# Substitutions in a nanobody against a Flavobacteriaceae MptE-like protein

The target is a 6-hydroxymethylpterin diphosphokinase MptE-like domain-containing protein from Flavobacteriaceae.

Target sequence: MNKAKLETYKNKYQGQTCFLVANGPSLKKMDLKFLKDEISFGLNRIYLAYEDMKFTNDYLVSINGLVLSQFNEEISNIKIPKFLNWENRGLFDKSDTSNHFIYKSFFGNSFGKDMSKSLNPAATVTYAALQIIYYMGFSQVVIIGMDHNFQTKKKNRPNETEVRDEEEDKNHFHPNYFPKGSKWETPDLISSEYFYGIAREMFEKDNRKIIDCTKGGKCTVFIKDDIQNYIQ

Starting nanobody, numbered sequentially: DVQLVESGGGLVQAGGSLGLSCAASGTTISKALMGWYRQAPGKQREMVATSDENGFTDYADSAKGRFTISRDNAKNTVYLQMNSLKPEDTAVYYCNYADFGDDDEELDYWGQGTQVTVSS

A model of the two together, with the target as the first chain:
Amino acid sequence: MNKAKLETYKNKYQGQTCFLVANGPSLKKMDLKFLKDEISFGLNRIYLAYEDMKFTNDYLVSINGLVLSQFNEEISNIKIPKFLNWENRGLFDKSDTSNHFIYKSFFGNSFGKDMSKSLNPAATVTYAALQIIYYMGFSQVVIIGMDHNFQTKKKNRPNETEVRDEEEDKNHFHPNYFPKGSKWETPDLISSEYFYGIAREMFEKDNRKIIDCTKGGKCTVFIKDDIQNYIQ
Amino acid sequence: DVQLVESGGGLVQAGGSLGLSCAASGTTISKALMGWYRQAPGKQREMVATSDENGFTDYADSAKGRFTISRDNAKNTVYLQMNSLKPEDTAVYYCNYADFGDDDEELDYWGQGTQVTVSS
């Protein structure tokens, strides 16, 4: 059942463009209404924006165990197709057809081409989403909200769990993205750039593109461009 | 028939240690994702630790630094060593076998569970 659902997406959007919407503070400065007429992927708690946007992304990707363990009730109420972590499948209703469970594997390939078997989760949910997007056949991915710049309590300690003790989350578009008392894992920017390079190479080998239209973003791995060139 | 039999549960004082084992029969674990999950009363079943076919491990945040999953493919057995136990670790612990092969069939087998009780 779950694998068969994943297989229905193989090359579903061959030749098309999608938008990948990360969660950085740069999103606060953007009018997102153009996404209503586009195919878009949201990450983790992007759904906090849906009320103000008055529409949703087409797909949600959330594979981080801390996010899923803390926010599974909210995520279960999101009715668009969701790509979730297999290991946390017990937190979700398997009969809900919007729930898709992704098996994580670090073996064999640094970039998973077939999400119906496994994906390499590597350093970020963005990298997982790029593998899903690749499987779906998109020829062009336009990224927004990937600021790639984080404030943490201690300098350069990636992949550690922090408990939020401030009233406002300054690292994301929404002040309550990770509310006070919640847990989050600090980012590994060096590892993420390595894997983003792999994703770029995989797309480019097939004459496909990943374009970073994040305003003011600090990631240098992807081709940068102005979002206005991709809005019609 | 695939069977997973957990053992090693029991009553232990906070700060203590306990080792769980899961013996598999009717299949081999060498190509499977093996895991330990737990369920406390009134809570959902949650992942504690997993070990994939290549020996890569993953842990829930609550288990990191205290619990260690290991496997012995020759004995067809997976283990969970639990140290520095806390009352919050009280739960039924389940062994899980998962196989995502090229077949159209997803395999997801569970043991019957073993009770772990951590007293304060």

All structures and binding outcomes here are computed predictions, and none comes from an assay.

## Round 1: F100→P

Binder F100, in CDR3, rests against target W86 and Y103. Modeling suggests that with proline here the binder retains its affinity. P100 touches only Y103, while binder E106 picks up W86, perhaps compensating. The starting design remains the baseline.

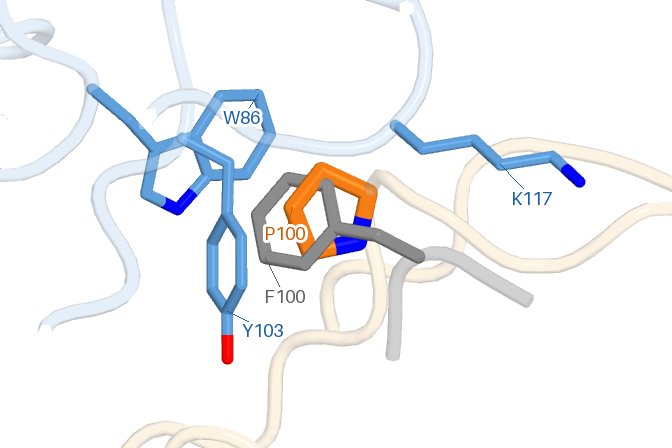
F100→P near target W86, Y103 and K117, with the old side chain gray, the new one orange and target residues blue. Only one of the repeated predictions is pictured each time, with dashes for its possible hydrogen bonds; the text goes by what most predictions agree on, which may be fewer bonds.

## Round 2: E106→P

In CDR3, E106 lies against target N2 and K3, hydrogen bonding to both backbones and to the N2 side chain. The predicted outcome is a large loss of binding. No reliable pose emerges, plausibly because proline cannot replace those bonds.

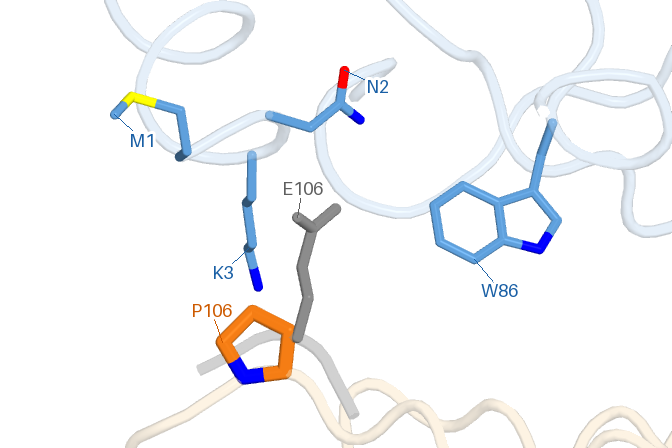
E106→P overlaid on the baseline pose, near target M1, N2, K3 and W86.

## Round 3: D58→W

In CDR2, D58 forms a salt bridge with target K104 but sits near the like charge of target E87. With tryptophan, the modeled complex shows severely impaired binding. Its geometry is uncertain, but added bulk and the lost pairing may outweigh any relief from repulsion.

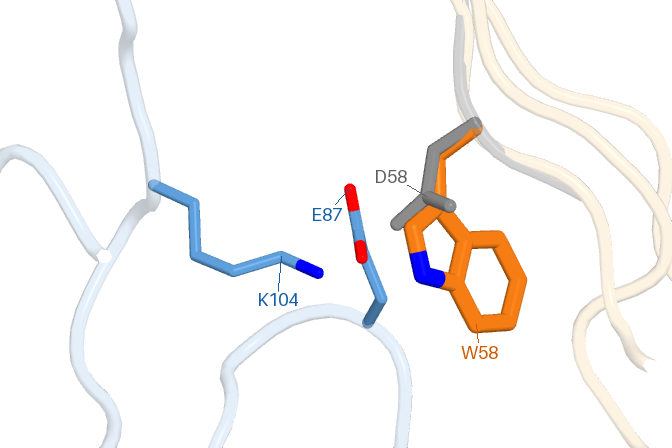
D58→W overlaid on the baseline pose, near target E87 and K104.

## Round 4: D102→I

Binder D102, in CDR3, pairs with target K117. For the isoleucine variant, the interface is predicted to bind much worse. The binder cannot be placed reliably, and a hydrophobic group may be ill suited to these charged surroundings.

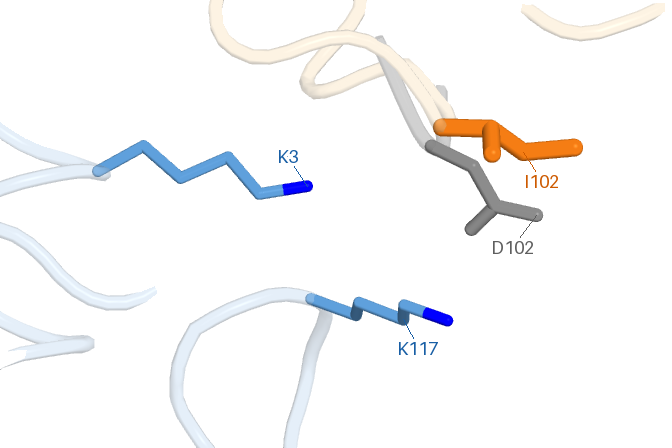
D102→I near target K3 and K117.

## Round 5: D102→Y

Tyrosine now replaces the same partner of target K117. This substitution is expected to strongly disfavor complex formation. Again no clear pose results, suggesting that the loop prefers a small acidic residue to a larger neutral one.

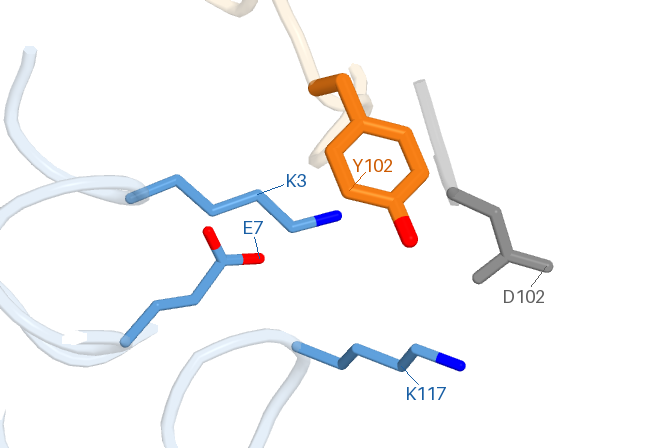
D102→Y overlaid on the baseline pose, near target K3, E7 and K117.

## Round 6: L33→F

In CDR1, L33 touches target Y103. If the binder takes on phenylalanine, its engagement is predicted to be enhanced. F33 reaches target W86 and E87 as well as Y103, and binder Y37 gains a hydrogen bond to the E87 backbone.

The broader ring probably fills this patch better. That appears to outweigh the loss of the D102 salt bridge, along with packing by binder N54 on target F107 and binder D108 on W86. L33→F enters the baseline.

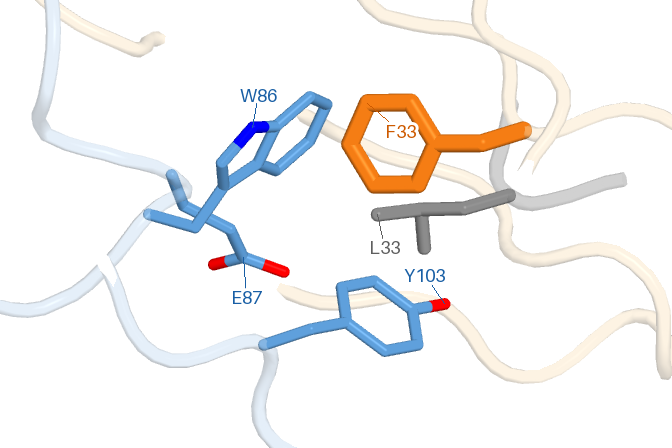
L33→F near target W86, E87 and Y103.

## Round 7: F56→N

In this baseline, F56 of CDR2 leans on target F107. Modeling suggests that with asparagine the binder gains affinity. N56 hydrogen bonds to the backbone of target F106, and binder D52 and N54 both bond to target S105. Farther away, the binder's D102 backbone bonds to target K3, while binder D61 stops packing against target T161.

A smaller polar side chain may let CDR2 meet the polar groups of this target loop. F56→N is carried forward.

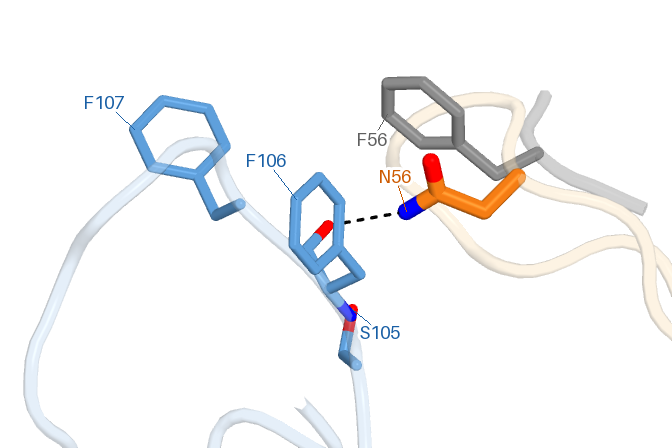
F56→N near target S105, F106 and F107.

## Round 8: E105→P

Binder E105, in CDR3, contacts target M1. The computed outcome is a steep loss of binding. No dependable structure shows why, though proline both removes a charge and restricts the loop's backbone.

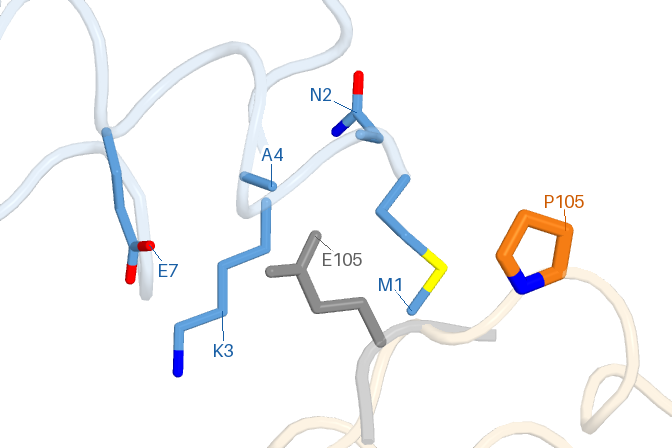
E105→P overlaid on the baseline pose, near target M1, N2, K3, A4 and E7.

## Round 9: D58→K

This substitution reverses the charge of binder D58, which pairs with target K104 and lies near target E87. Following the change, the complex shows greatly impaired predicted binding, with no settled pose. Lysine might attract E87 but would repel K104. Together with tryptophan, it suggests that a short acidic side chain fits better here.

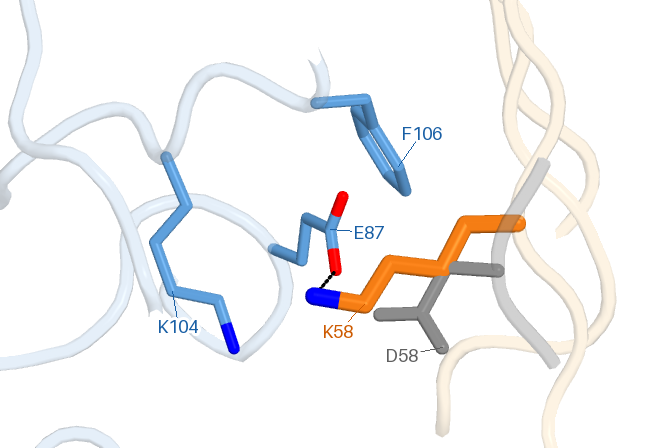
D58→K near target E87, K104 and F106.

## Round 10: F100→P

Binder F100 still touches target W86 and Y103, now in a design carrying F33 and N56. For the proline variant, the modeled interface binds far worse. P100 contacts target Y103 and K117, while binder F33 loses target W86 and E87, and binder Q44 loses its bond to the target L91 backbone.

Binder M47, A98 and D102 gain contacts with target E87, Y103 and K117, respectively. These apparently cannot offset both positions 33 and 100 leaving W86. A substitution that is neutral in one background can be costly in another.

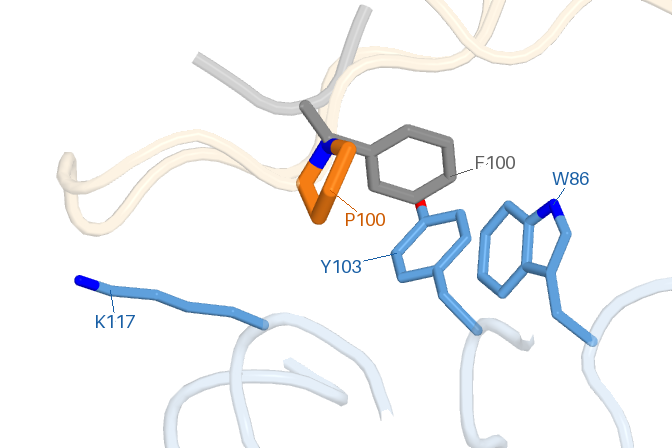
F100→P near target W86, Y103 and K117.

## Round 11: F100→I

Isoleucine replaces the binder ring lying against target W86 and Y103. The change is predicted to sharply disfavor complex formation. The pose is unresolved, but hydrophobicity alone seems insufficient here.

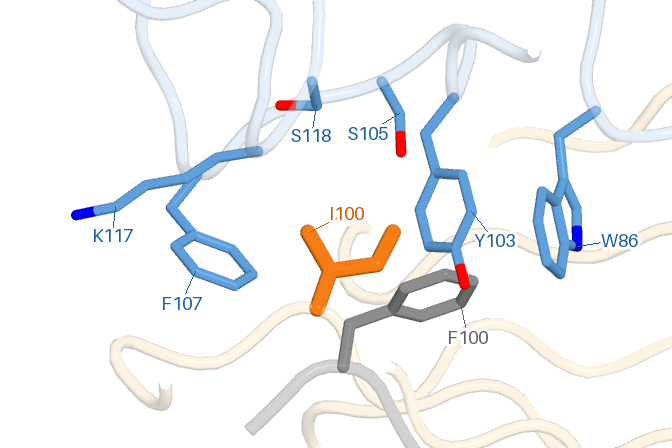
F100→I amid target residues including W86, Y103, F107 and K117.

## Round 12: N56→T/A98→L/E105→R

Binder N56 bonds to the target F106 backbone, while A98 and E105 of CDR3 touch target W86 and M1, respectively. If the binder takes on all three substitutions, its engagement is expected to be badly impaired. No trustworthy pose remains. A lost hydrogen bond, crowding at W86 and charge reversal are all possible causes, and cannot be separated.

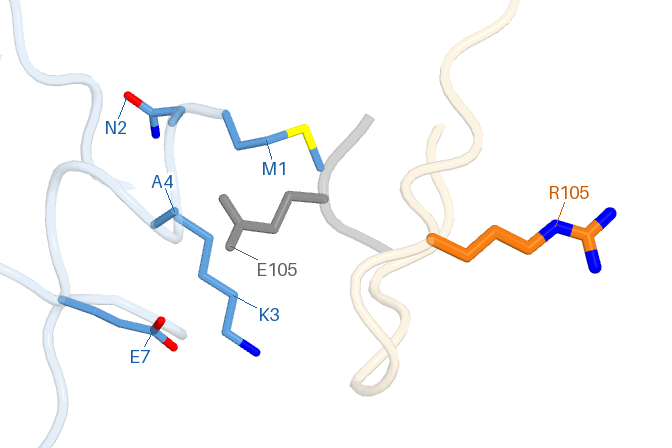
E105→R overlaid on the baseline pose, near target M1, N2, K3, A4 and E7.

## Round 13: D99→N

In CDR3, D99 makes no lasting contact with the target. Modeling suggests that with the neutral amide the binder loses much of its affinity. Its placement becomes uncertain, and direct contacts do not explain the result.

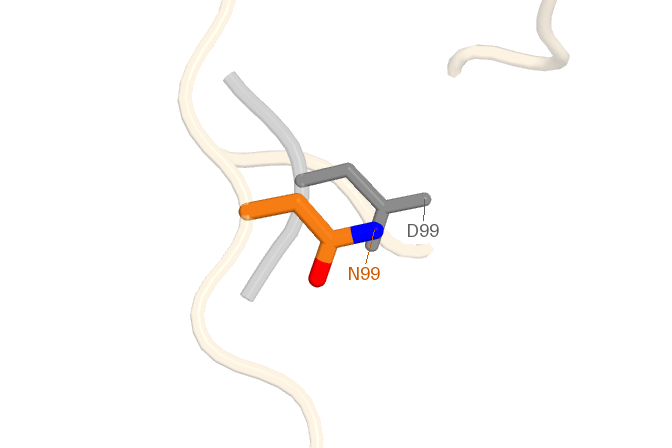
D99→N, with no target residue close enough to draw.

## Round 14: E106→A

Binder E106 now hydrogen bonds to the backbone of target N2. The predicted outcome of shortening it is a major loss of binding, with no well-defined complex. Since alanine and proline fare alike, the missing glutamate side chain is a likelier cause than proline's rigidity alone.

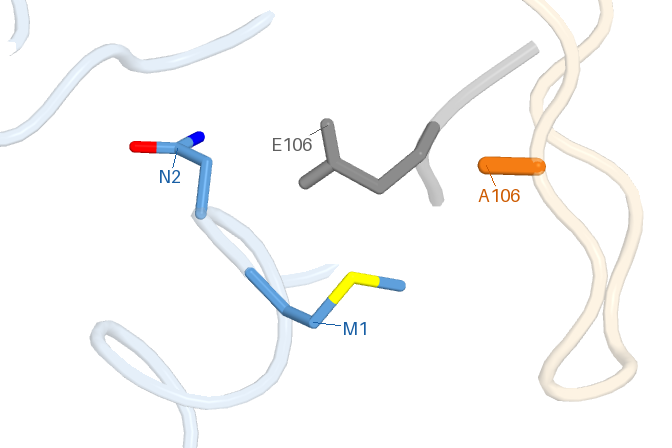
E106→A overlaid on the baseline pose, near target M1 and N2.

## Round 15: N96→D/E105→N/E106→K

In CDR3, N96 hydrogen bonds to target R89, E105 touches target M1, and E106 bonds to the target N2 backbone. Following these substitutions, the computed complex shows much weaker binding and no reliable arrangement. Losing E106 could suffice, given the earlier rounds, but this variant does not isolate it.

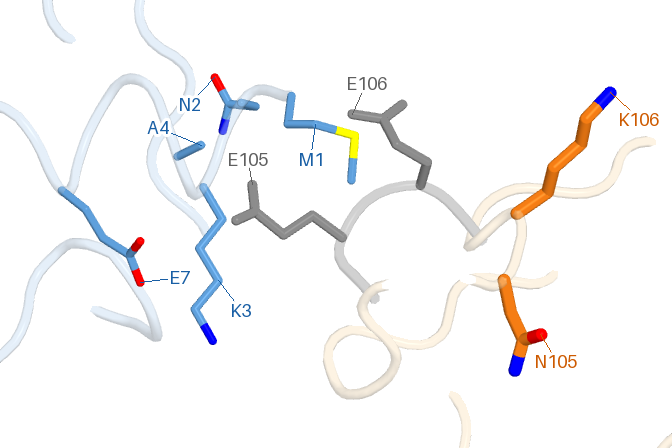
E105→N/E106→K overlaid on the baseline pose, near target M1, N2, K3, A4 and E7.

## Round 16: E53→K/D99→N/F100→P

In CDR2, E53 touches and hydrogen bonds to target Y103. Binder D99 has no steady target partner, and binder F100 meets target W86 and Y103. For this variant, the interface is predicted to bind better.

Neither K53 nor N99 holds a target contact, but P100 keeps both aromatic partners. Binder D103 gains a salt bridge to target K117, and framework W110 settles against target R89. Hydrogen bonds from binder Q44 to target L91, and from binder D52 and N54 to target S105, disappear.

D99→N and F100→P are each strongly unfavorable alone in this background, so the effects do not add. The combination may reshape CDR3, but no single substitution can take the credit. All three enter the baseline.

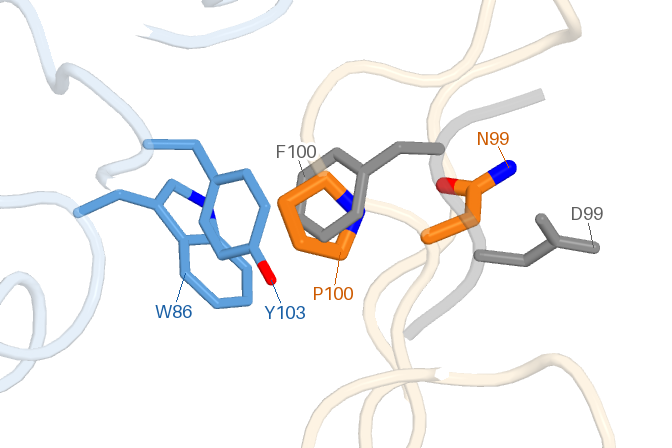
D99→N/F100→P shown with target W86 and Y103.

## Round 17: F33→L

Binder F33 spans target W86, E87 and Y103, and this substitution restores the original leucine. The change is predicted to heavily disfavor complex formation. No firm pose is found, consistent with the ring's broader packing still mattering. F33 stays.

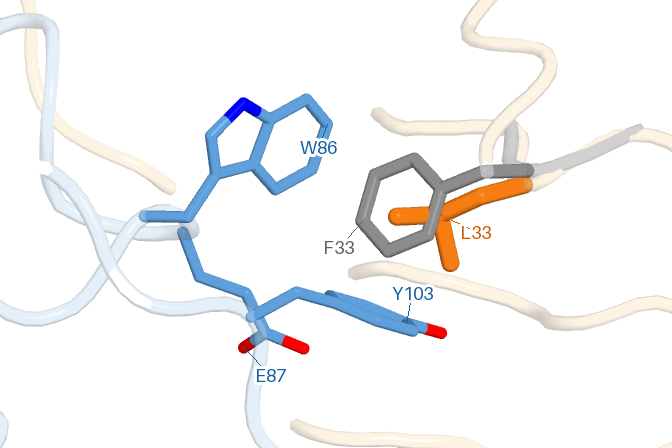
F33→L overlaid on the baseline pose, near target W86, E87 and Y103.

## L33→F/E53→K/F56→N/D99→N/F100→P

The best design comes from round 16, and its predicted binding is far better than that of the starting nanobody.

Final sequence: DVQLVESGGGLVQAGGSLGLSCAASGTTISKAFMGWYRQAPGKQREMVATSDKNGNTDYADSAKGRFTISRDNAKNTVYLQMNSLKPEDTAVYYCNYANPGDDDEELDYWGQGTQVTVSS

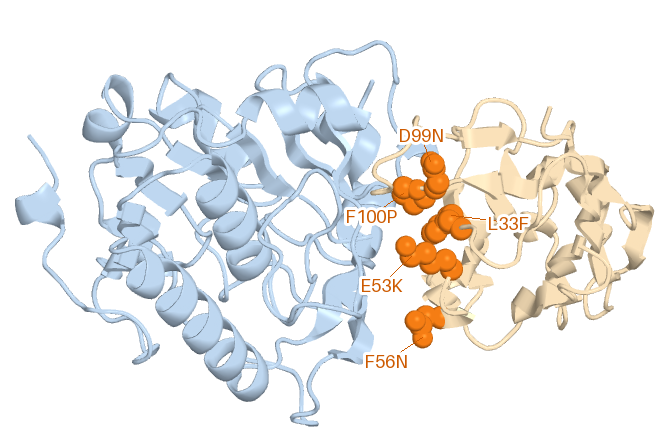
The final complex, with the target pale blue, the binder pale orange and side chains that differ from the start as orange spheres.

## What this target wants from a binder

The predictions favor close packing on target W86 and Y103, supplied by an aromatic ring at binder position 33 together with A98 and P100. Proline at 100 comes with a gain only alongside K53 and N99. At binder position 56, asparagine is favored over phenylalanine, although it has no steady contact in the final model.

Polar contacts surround this patch. Target R89 takes hydrogen bonds from binder Y37 and N96, packing from W110 and a salt bridge from D108, which also pairs with target K94. Acidic binder residues E106 and D103 engage the target's N-terminal backbone and K117, respectively. Framework Q44 meets target L91, and framework D61 meets target L66 and T161.

The predictions argue against larger neutral replacements for binder D58 or D102, lysine at 58, isoleucine at 100, proline at 105 and removal of E106. They also favor keeping E53→K/D99→N/F100→P together as a set.